The site on this SnoaL-like domain-containing protein from Actinomycetes poses a problem of mixed chemistry. Methionines, aliphatic side chains and aromatic rings lie among polar and charged groups, so a binder has to cover greasy surface without leaving those groups stripped of water and short of a partner.

Target sequence: MPGYVPTADDVASVLAWFDTYDALAAARDYEAMADVAVFPLNEVTDDGKGNASATQTDRAAYVAQMAQVMGGADDVKLETTRTPHFLSDSLVFVISDGTMTYQGETTPIRYGDLLLKTGGEWKFQTMVQGGWG

Starting nanobody (VHH) sequence: QVQLVESGGGSAQPGGSLRLSCAVSGSTFNLYRMGWFRQAPGKQRELVARINAGTGKINYADSVKGRFTISRDNGWNTVYLQSNSLKPEDSAVYYCNVVKVYFGVKVAYDYWGQGTQVTVSS

The predicted pose of the binder on its target:
Amino acid sequence: MPGYVPTADDVASVLAWFDTYDALAAARDYEAMADVAVFPLNEVTDDGKGNASATQTDRAAYVAQMAQVMGGADDVKLETTRTPHFLSDSLVFVISDGTMTYQGETTPIRYGDLLLKTGGEWKFQTMVQGGWG
Amino acid sequence: QVQLVESGGGSAQPGGSLRLSCAVSGSTFNLYRMGWFRQAPGKQRELVARINAGTGKINYADSVKGRFTISRDNGWNTVYLQSNSLKPEDSAVYYCNVVKVYFGVKVAYDYWGQGTQVTVSS
Repeated sequence: MPGYVPTADDVASVLAWFDTYDALAAARDYEAMADVAVFPLNEVTDDGKGNASATQTDRAAYVAQMAQVMGGADDVKLETTRTPHFLSDSLVFVISDGTMTYQGETTPIRYGDLLLKTGGEWKFQTMVQGGWG
Repeated sequence: QVQLVESGGGSAQPGGSLRLSCAVSGSTFNLYRMGWFRQAPGKQRELVARINAGTGKINYADSVKGRFTISRDNGWNTVYLQSNSLKPEDSAVYYCNVVKVYFGVKVAYDYWGQGTQVTVSS
């Protein structure tokens, strides 16, 4: 086969997994959020000048950062559509497209996440956010 | 974690200039906005200037338009405030601010520096 063609169940599993992650975040269950990521977790971004880079976050740093951020943050409104792009039955790149509204300003957004399946469960491996400058 | 370190504060005469710098540690991964705020004794902290990382849009407080210029390095590791034609009313503690947006958890978070004093003689 020249490439993997996802089933409807494959697509549904990824979308449902994001619903589960959203619920963990709403409950502020930072340890459970960390359990659905692979560490070191890659964060990939650009510099606005044609270069990109990756940095890595370990589990303890991720949990500490989430606790700090969500304890003192303002809510933003995201209206996004997620499109899974399966590379295999265990590797999916998910593109999120839409808008963010914060402090009365609405901004178009597009970002990506690489998920991998291990032990039968989807987990974040890489988060990709760019175009900030 | 993100740390912000301001520098370039000090004393100036009316009509003088100062250049403030803010060194930003950490990744630009979810950077949304950088800026400068100030707080004079007995007053609330107020916006001076900010720049949106994604759009490049710059906003200035009316009180500093034409006199202050915000800028940044290519990698967003330093944000600057060139403060010209200084007035006694510009005397304040100046704070660097970075806003990060965390898409996965749908929040925005403000990071603040410790502040640097600007004093313009009367």

All structures and binding effects described here are computed predictions, not experimental measurements. Each trial mutates the baseline, the best design so far, and is compared with it. Numbering is sequential along each chain, not by an antibody scheme, and residues belong to the nanobody unless assigned to the target.

## Trial 1: Positions 33, 104 and 106

With p.Arg33Phe in CDR1 and p.Gly104Arg and p.Lys106Ala in CDR3, predicted affinity increases. Gly104 only grazes the target, whereas Arg104 forms a salt bridge with target Asp113. It also hydrogen-bonds to the target's Gln129 and the backbone of its Gly112 and Val128, and lies against its Tyr111, Phe124 and Met127.

Ala106 gives up a salt bridge with target Asp22 but keeps the backbone hydrogen bond to target Val76. Phe33 trades a hydrogen bond to target Gln103 for contact with target Tyr102. The arginine's network is the likeliest source of the gain, though it is not tested alone. All three mutations enter the baseline.

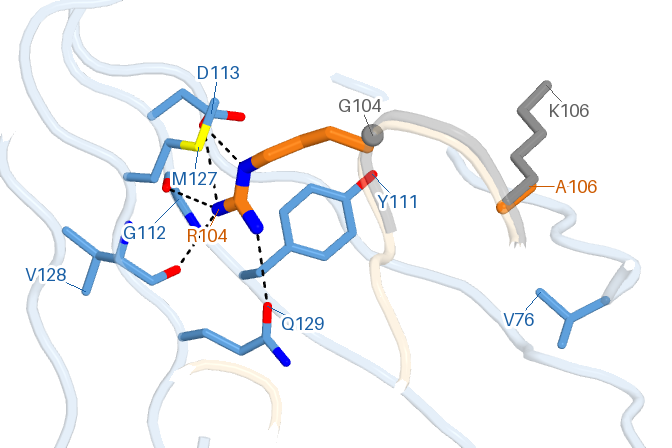
The p.Gly104Arg and p.Lys106Ala mutations near target Val76, Asp113 and Gln129, with old side chains gray, new ones orange and target residues blue. Only one of the repeated predictions is pictured each time, with dashes for its possible hydrogen bonds; a bond that most other predictions lack is treated as absent in the text.

## Trial 2: Positions 29 and 53

Combining p.Phe29Leu in CDR1 with p.Ala53Thr in CDR2 leaves predicted affinity about the same. Phe29 spreads across target Glu43, Val44, Thr45, Met127 and Gln129, of which leucine reaches only Thr45. Thr53 rests on target Trp132 as alanine does. The ring at position 29 may therefore contribute less than its contacts suggest. Neither mutation is kept.

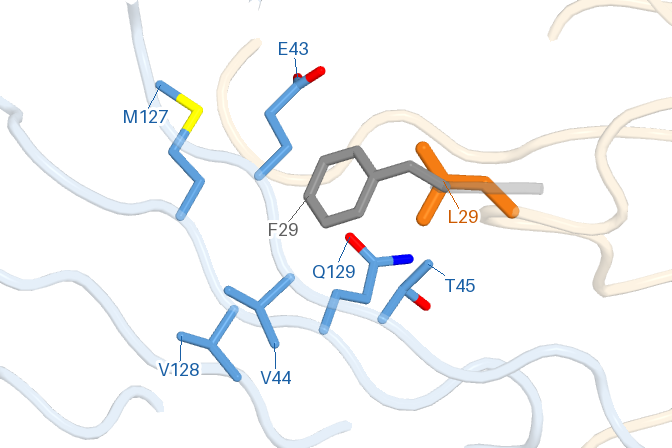
The p.Phe29Leu mutation beside target Glu43, Val44, Thr45 and Met127.

## Trial 3: Positions 29, 105 and 107

Here p.Phe29Leu joins the CDR3 mutations p.Val105Ile and p.Val107Gly, and predicted affinity holds steady. Leu29 again keeps only target Thr45. The larger Ile105 leaves target Tyr21 and Ala25 for target Met33, Met66 and Val69, staying on target Met70, while Gly107 loses target Ala73. One set of hydrophobic contacts seems to substitute for another, and the baseline stands.

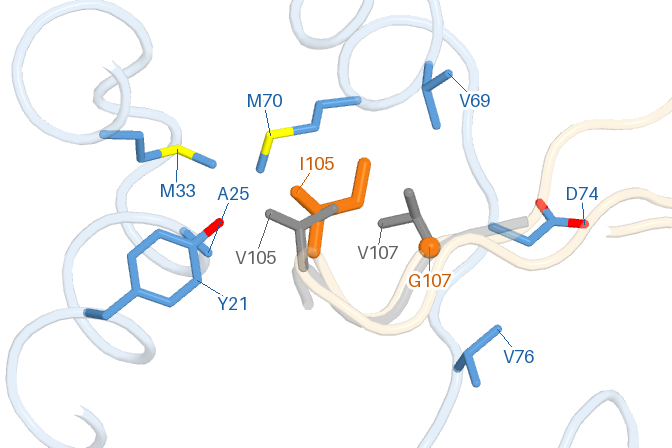
The p.Val105Ile and p.Val107Gly mutations with target Ala25, Met33, Met70 and Val76.

## Trial 4: Positions 53, 103 and 109

The mutations p.Ala53Leu in CDR2 and p.Phe103Ser and p.Tyr109Asn in CDR3 make little difference to predicted binding. Ser103 loses the ring's contacts with target Leu78 and Tyr111, but stays on target Ile109 and hydrogen-bonds to target Gln129. Asn109 similarly replaces broad packing with a hydrogen bond to the backbone of target Val69, and Leu53 only brushes target Trp132. New polar bonds may offset the lost packing. Nothing is carried forward.

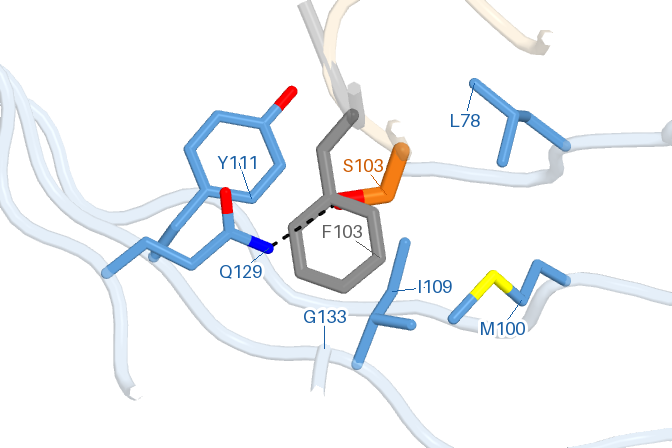
The p.Phe103Ser mutation among target Leu78, Ile109, Tyr111 and Gln129.

## Trial 5: Positions 56, 105, 107 and 111

After p.Gly56Ala in CDR2 and p.Val105Thr, p.Val107Glu and p.Tyr111Leu in CDR3, predicted affinity is essentially unchanged. Glu107 leaves target Ala73 to form a salt bridge with target Arg28 and a hydrogen bond with target Tyr30. Thr105 exchanges target Tyr21, Ala25 and Met70 for target Met33, and neither Ala56 nor Leu111 makes a lasting contact. The new ion pair may merely repay the lost packing and the cost of desolvating its charges. The baseline remains.

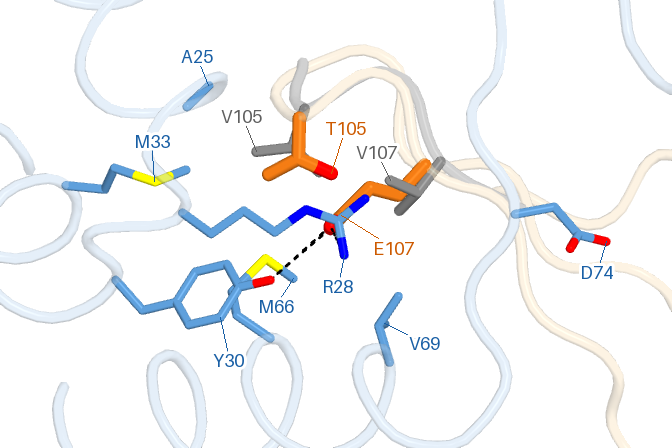
The p.Val107Glu and p.Val105Thr mutations near target Arg28, Tyr30 and Met33.

## Trial 6: Positions 33, 54, 102 and 103

Together, p.Phe33Tyr, p.Gly54Asp, p.Tyr102Phe and p.Phe103Asn, spread over all three CDRs, are predicted to impair binding severely. Asn103 keeps target Ile109 but loses target Leu78, Tyr111 and Gln129. Phe102 swaps target Met66 for target Trp132, Tyr33 adds a hydrogen bond to target Glu105, and Asp54 hardly engages.

The whole nanobody also shifts on the target. Since serine is tolerated at position 103 in trial 4, losing that ring is not a sufficient explanation, and the combination may be responsible. These mutations are discarded.

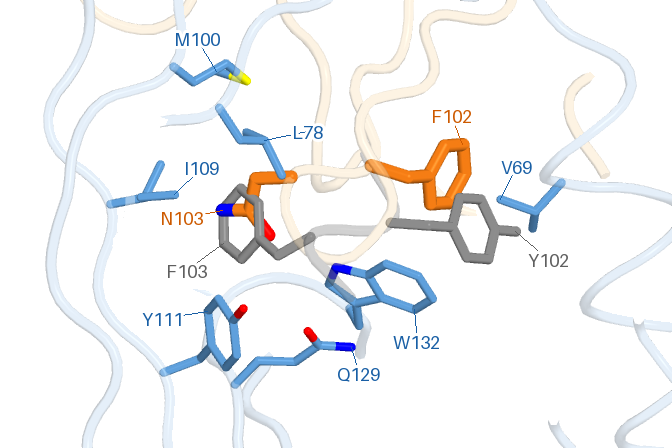
The p.Phe103Asn and p.Tyr102Phe mutations with target Val69, Ile109, Tyr111 and Trp132.

## Trial 7: Positions 30 and 103

With p.Asn30Leu in CDR1 and p.Phe103Met in CDR3, predicted affinity stays level. Met103 preserves contact with target Ile109, Tyr111 and Gln129 and trades target Leu78 for target Met100, suggesting that a flexible hydrophobic chain can stand in for the ring. Residue 30 only skims target Gln129 in either form. The baseline is retained.

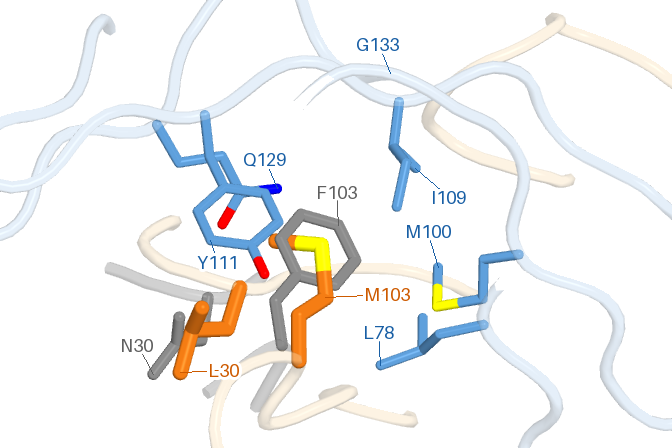
The p.Phe103Met and p.Asn30Leu mutations near target Met100, Ile109 and Gln129.

## Trial 8: Positions 29 and 109

Pairing p.Phe29Ser with p.Tyr109Lys has no clear effect on predicted affinity. Ser29 lets go of the target, further evidence that the CDR1 ring is dispensable. Tyr109 lies along target Gln68, Val69, Gly72 and Ala73, whereas lysine hydrogen-bonds to the backbone of target Gln68 and Gly71. Backbone carbonyls near a helix end are natural partners for an ammonium group, which may explain the even exchange. Neither mutation is adopted.

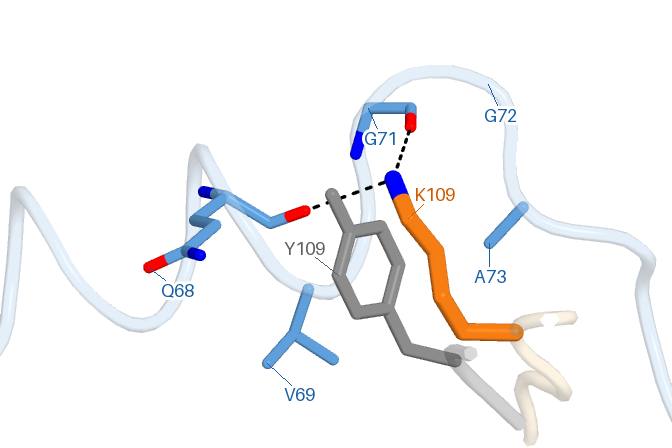
The p.Tyr109Lys mutation beside target Gln68, Val69 and Gly71.

## Trial 9: Positions 102 and 103

The adjacent CDR3 mutations p.Tyr102Phe and p.Phe103Leu are predicted to improve binding. Phe102 keeps target Val69 and loses target Met66. Leu103 exchanges target Leu78 for target Met100 while retaining target Ile109, Tyr111 and Gln129.

Methionine reaches the same residues in trial 7 without a gain, so the contacts alone do not explain this result. Leucine's branched shape or removal of the hydroxyl at position 102 may help. Both mutations join the baseline.

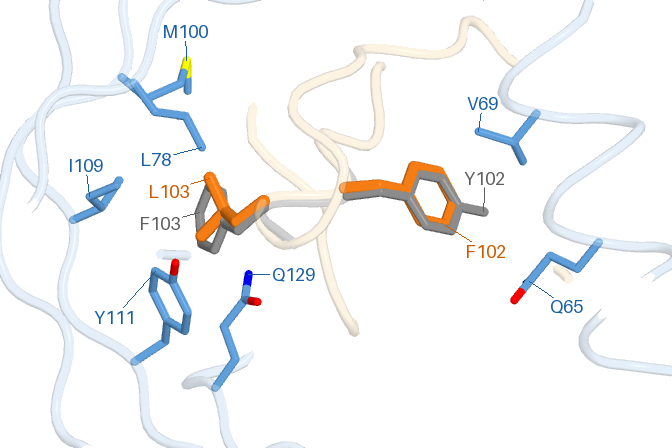
The p.Phe103Leu and p.Tyr102Phe mutations among target Val69, Met100, Ile109 and Tyr111.

## Trial 10: Positions 59, 109 and 111

Introducing p.Asn59Ser in CDR2 with p.Tyr109Arg and p.Tyr111Ala in CDR3 leaves predicted affinity much as it is. Ser59 loses a hydrogen bond to target Glu105. Arg109 still lies against target Val69 and Ala73 and adds hydrogen bonds to the target backbone, while Ala111 gives up only a glancing contact. Gains and losses appear to balance, and the baseline stays.

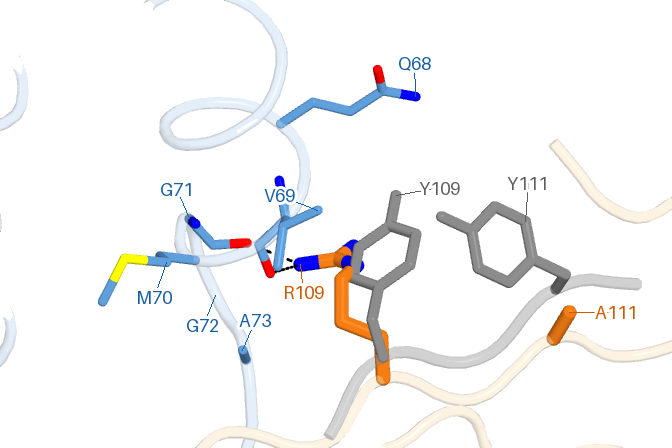
The p.Tyr109Arg and p.Tyr111Ala mutations near target Val69, Gly71 and Ala73.

## Trial 11: Positions 29, 31, 54 and 110

When p.Phe29Ser and p.Leu31Thr in CDR1 accompany p.Gly54Ile in CDR2 and p.Asp110Asn in CDR3, predicted affinity rises. Ile54 settles against target Thr107 and Trp132, which glycine scarcely reaches. Asn110 removes a negative charge near target Asp74 and hydrogen-bonds to target Tyr102. Ser29 sheds the ring's contacts, and residue 31 remains peripheral. Added packing and relief of repulsion are both plausible causes, but this trial cannot separate them. All four mutations are carried forward.

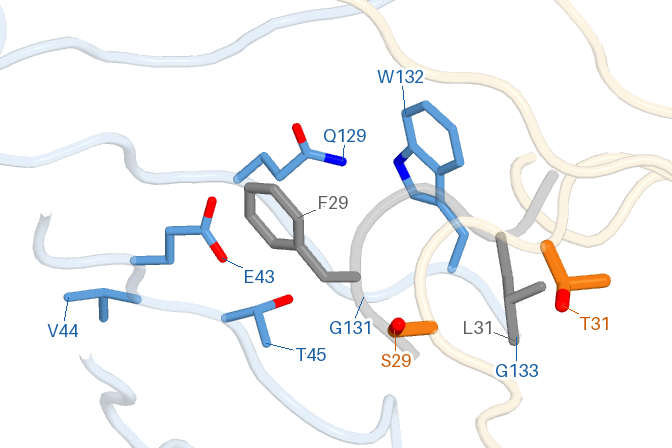
The p.Phe29Ser and p.Leu31Thr mutations with target Glu43, Thr45, Gly131 and Trp132.

## Trial 12: Positions 33, 101 and 104

With p.Phe33Lys in CDR1 and p.Val101Leu and p.Arg104Met in CDR3, predicted affinity falls sharply. Met104 finds hydrophobic neighbours, including target Trp17, Phe18 and Tyr21, but lacks arginine's hydrogen bonds and sits against target Asp113 without balancing its charge. Lys33 trades packing on target Tyr102 for a salt bridge with target Glu105, and Leu101 keeps valine's contacts while adding target Trp132. Loss of the arginine network is the likeliest cause, although the other mutations may contribute. The baseline is unchanged.

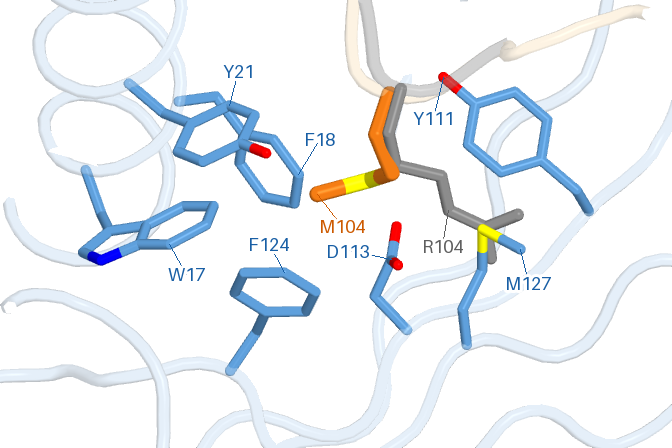
The p.Arg104Met mutation among target Trp17, Phe18, Tyr21 and Asp113.

## Trial 13: Positions 52 and 102

The pair p.Asn52Gln in CDR2 and p.Phe102Met in CDR3 is predicted to impair binding greatly. Asn52 hydrogen-bonds to target Glu105 and Thr107, and glutamine, one methylene longer, loses those bonds. Met102 keeps target Val69 and adds target Met66, while Asn110 loses its bond to target Tyr102. A misplaced amide is a reasonable explanation, but the missing ring at position 102 could also matter. Both mutations are dropped.

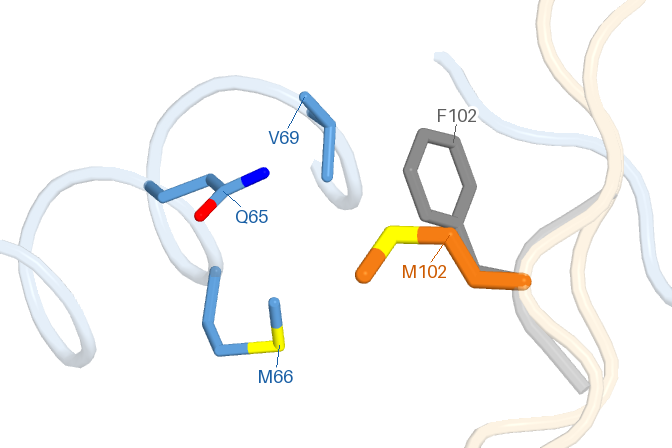
The p.Phe102Met mutation beside target Gln65, Met66 and Val69.

## Trial 14: Positions 32, 33, 59 and 105

Following p.Tyr32Glu, p.Phe33Pro, p.Asn59Ser and p.Val105Ile, predicted affinity decreases steeply. In CDR1, Glu32 loses target Met100 and Thr107, and Pro33 loses target Tyr102 and Glu105. Ser59 no longer bonds to target Glu105, while Ile105 keeps valine's partners. Those last two mutations appear in earlier neutral trials, so suspicion falls on replacing the aromatic pair with a charge and a backbone-constraining proline. None is kept.

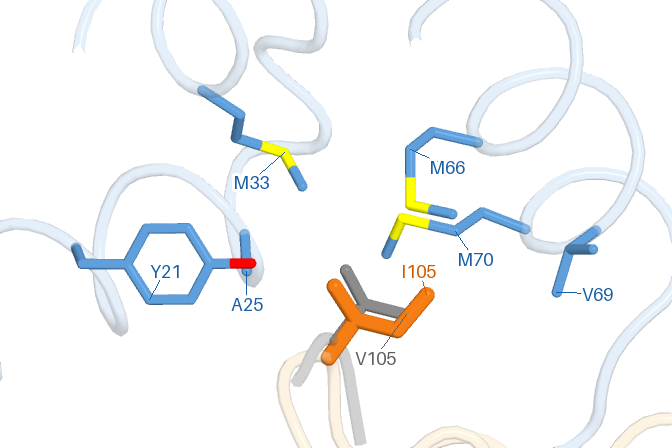
The p.Val105Ile mutation near target Ala25, Met66 and Met70.

## Trial 15: Positions 32, 53, 107 and 110

The combination of p.Tyr32Lys, p.Ala53Arg, p.Val107Thr and p.Asn110Asp produces no appreciable change in predicted affinity. Lys32 keeps target Met100 but not target Thr107, and Thr107 of the nanobody stays on target Ala73. Arg53 adds hydrogen bonds to the backbone of target Gly131 and Trp132, while Asp110 restores the like charge near target Asp74. These effects may cancel, or each may be small. The baseline stands.

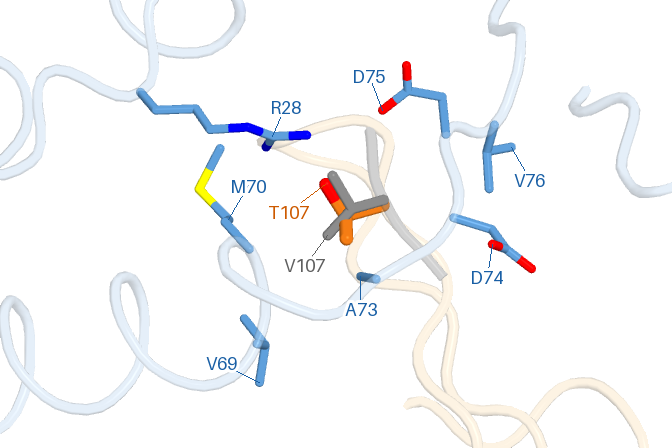
The p.Val107Thr mutation with target Ala73, Asp74 and Val76.

## What the predictions favor

The best design is the one from trial 11, which also carries the mutations of trials 1 and 9. Its predicted affinity is far above that of the starting nanobody, and its interface is modelled with confidence.

Final sequence: QVQLVESGGGSAQPGGSLRLSCAVSGSTSNTYFMGWFRQAPGKQRELVARINAITGKINYADSVKGRFTISRDNGWNTVYLQSNSLKPEDSAVYYCNVVKVFLRVAVAYNYWGQGTQVTVSS

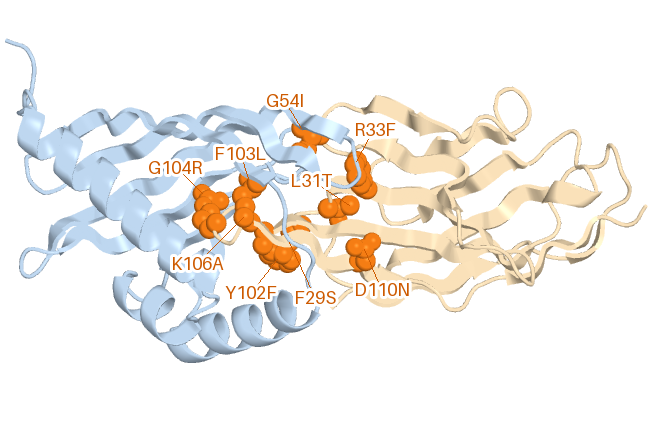
The final complex, with the target pale blue, the nanobody pale orange and side chains that differ from the start as orange spheres.

The predictions favor a CDR3 that places arginine at position 104, paired with target Asp113 and nearby hydrogen-bond acceptors, between hydrophobic neighbours. Phe102 with Leu103 is the preferred pair on one side, and valine or isoleucine suits position 105, among the target's methionines. Ala106 and Ala108 bond to target Val76 and Asp74 through the backbone, so small side chains suffice there.

Outside CDR3, the predictions favor Tyr32 and Phe33 against target Met100 and Tyr102, the short amide of Asn52 at target Glu105 and Thr107, and hydrophobic Ile54 on target Trp132. Positions 29, 53, 107 and 109 accept varied side chains, and a neutral residue at 110 may help near target Asp74.

The changes to avoid are those that accompany large predicted losses: removing the charge at 104, lengthening Asn52 while removing the ring at 102, stripping both rings from 32 and 33, or combining Asp54 and Asn103 as in trial 6. Because every trial changes several residues, each single-position preference remains an inference.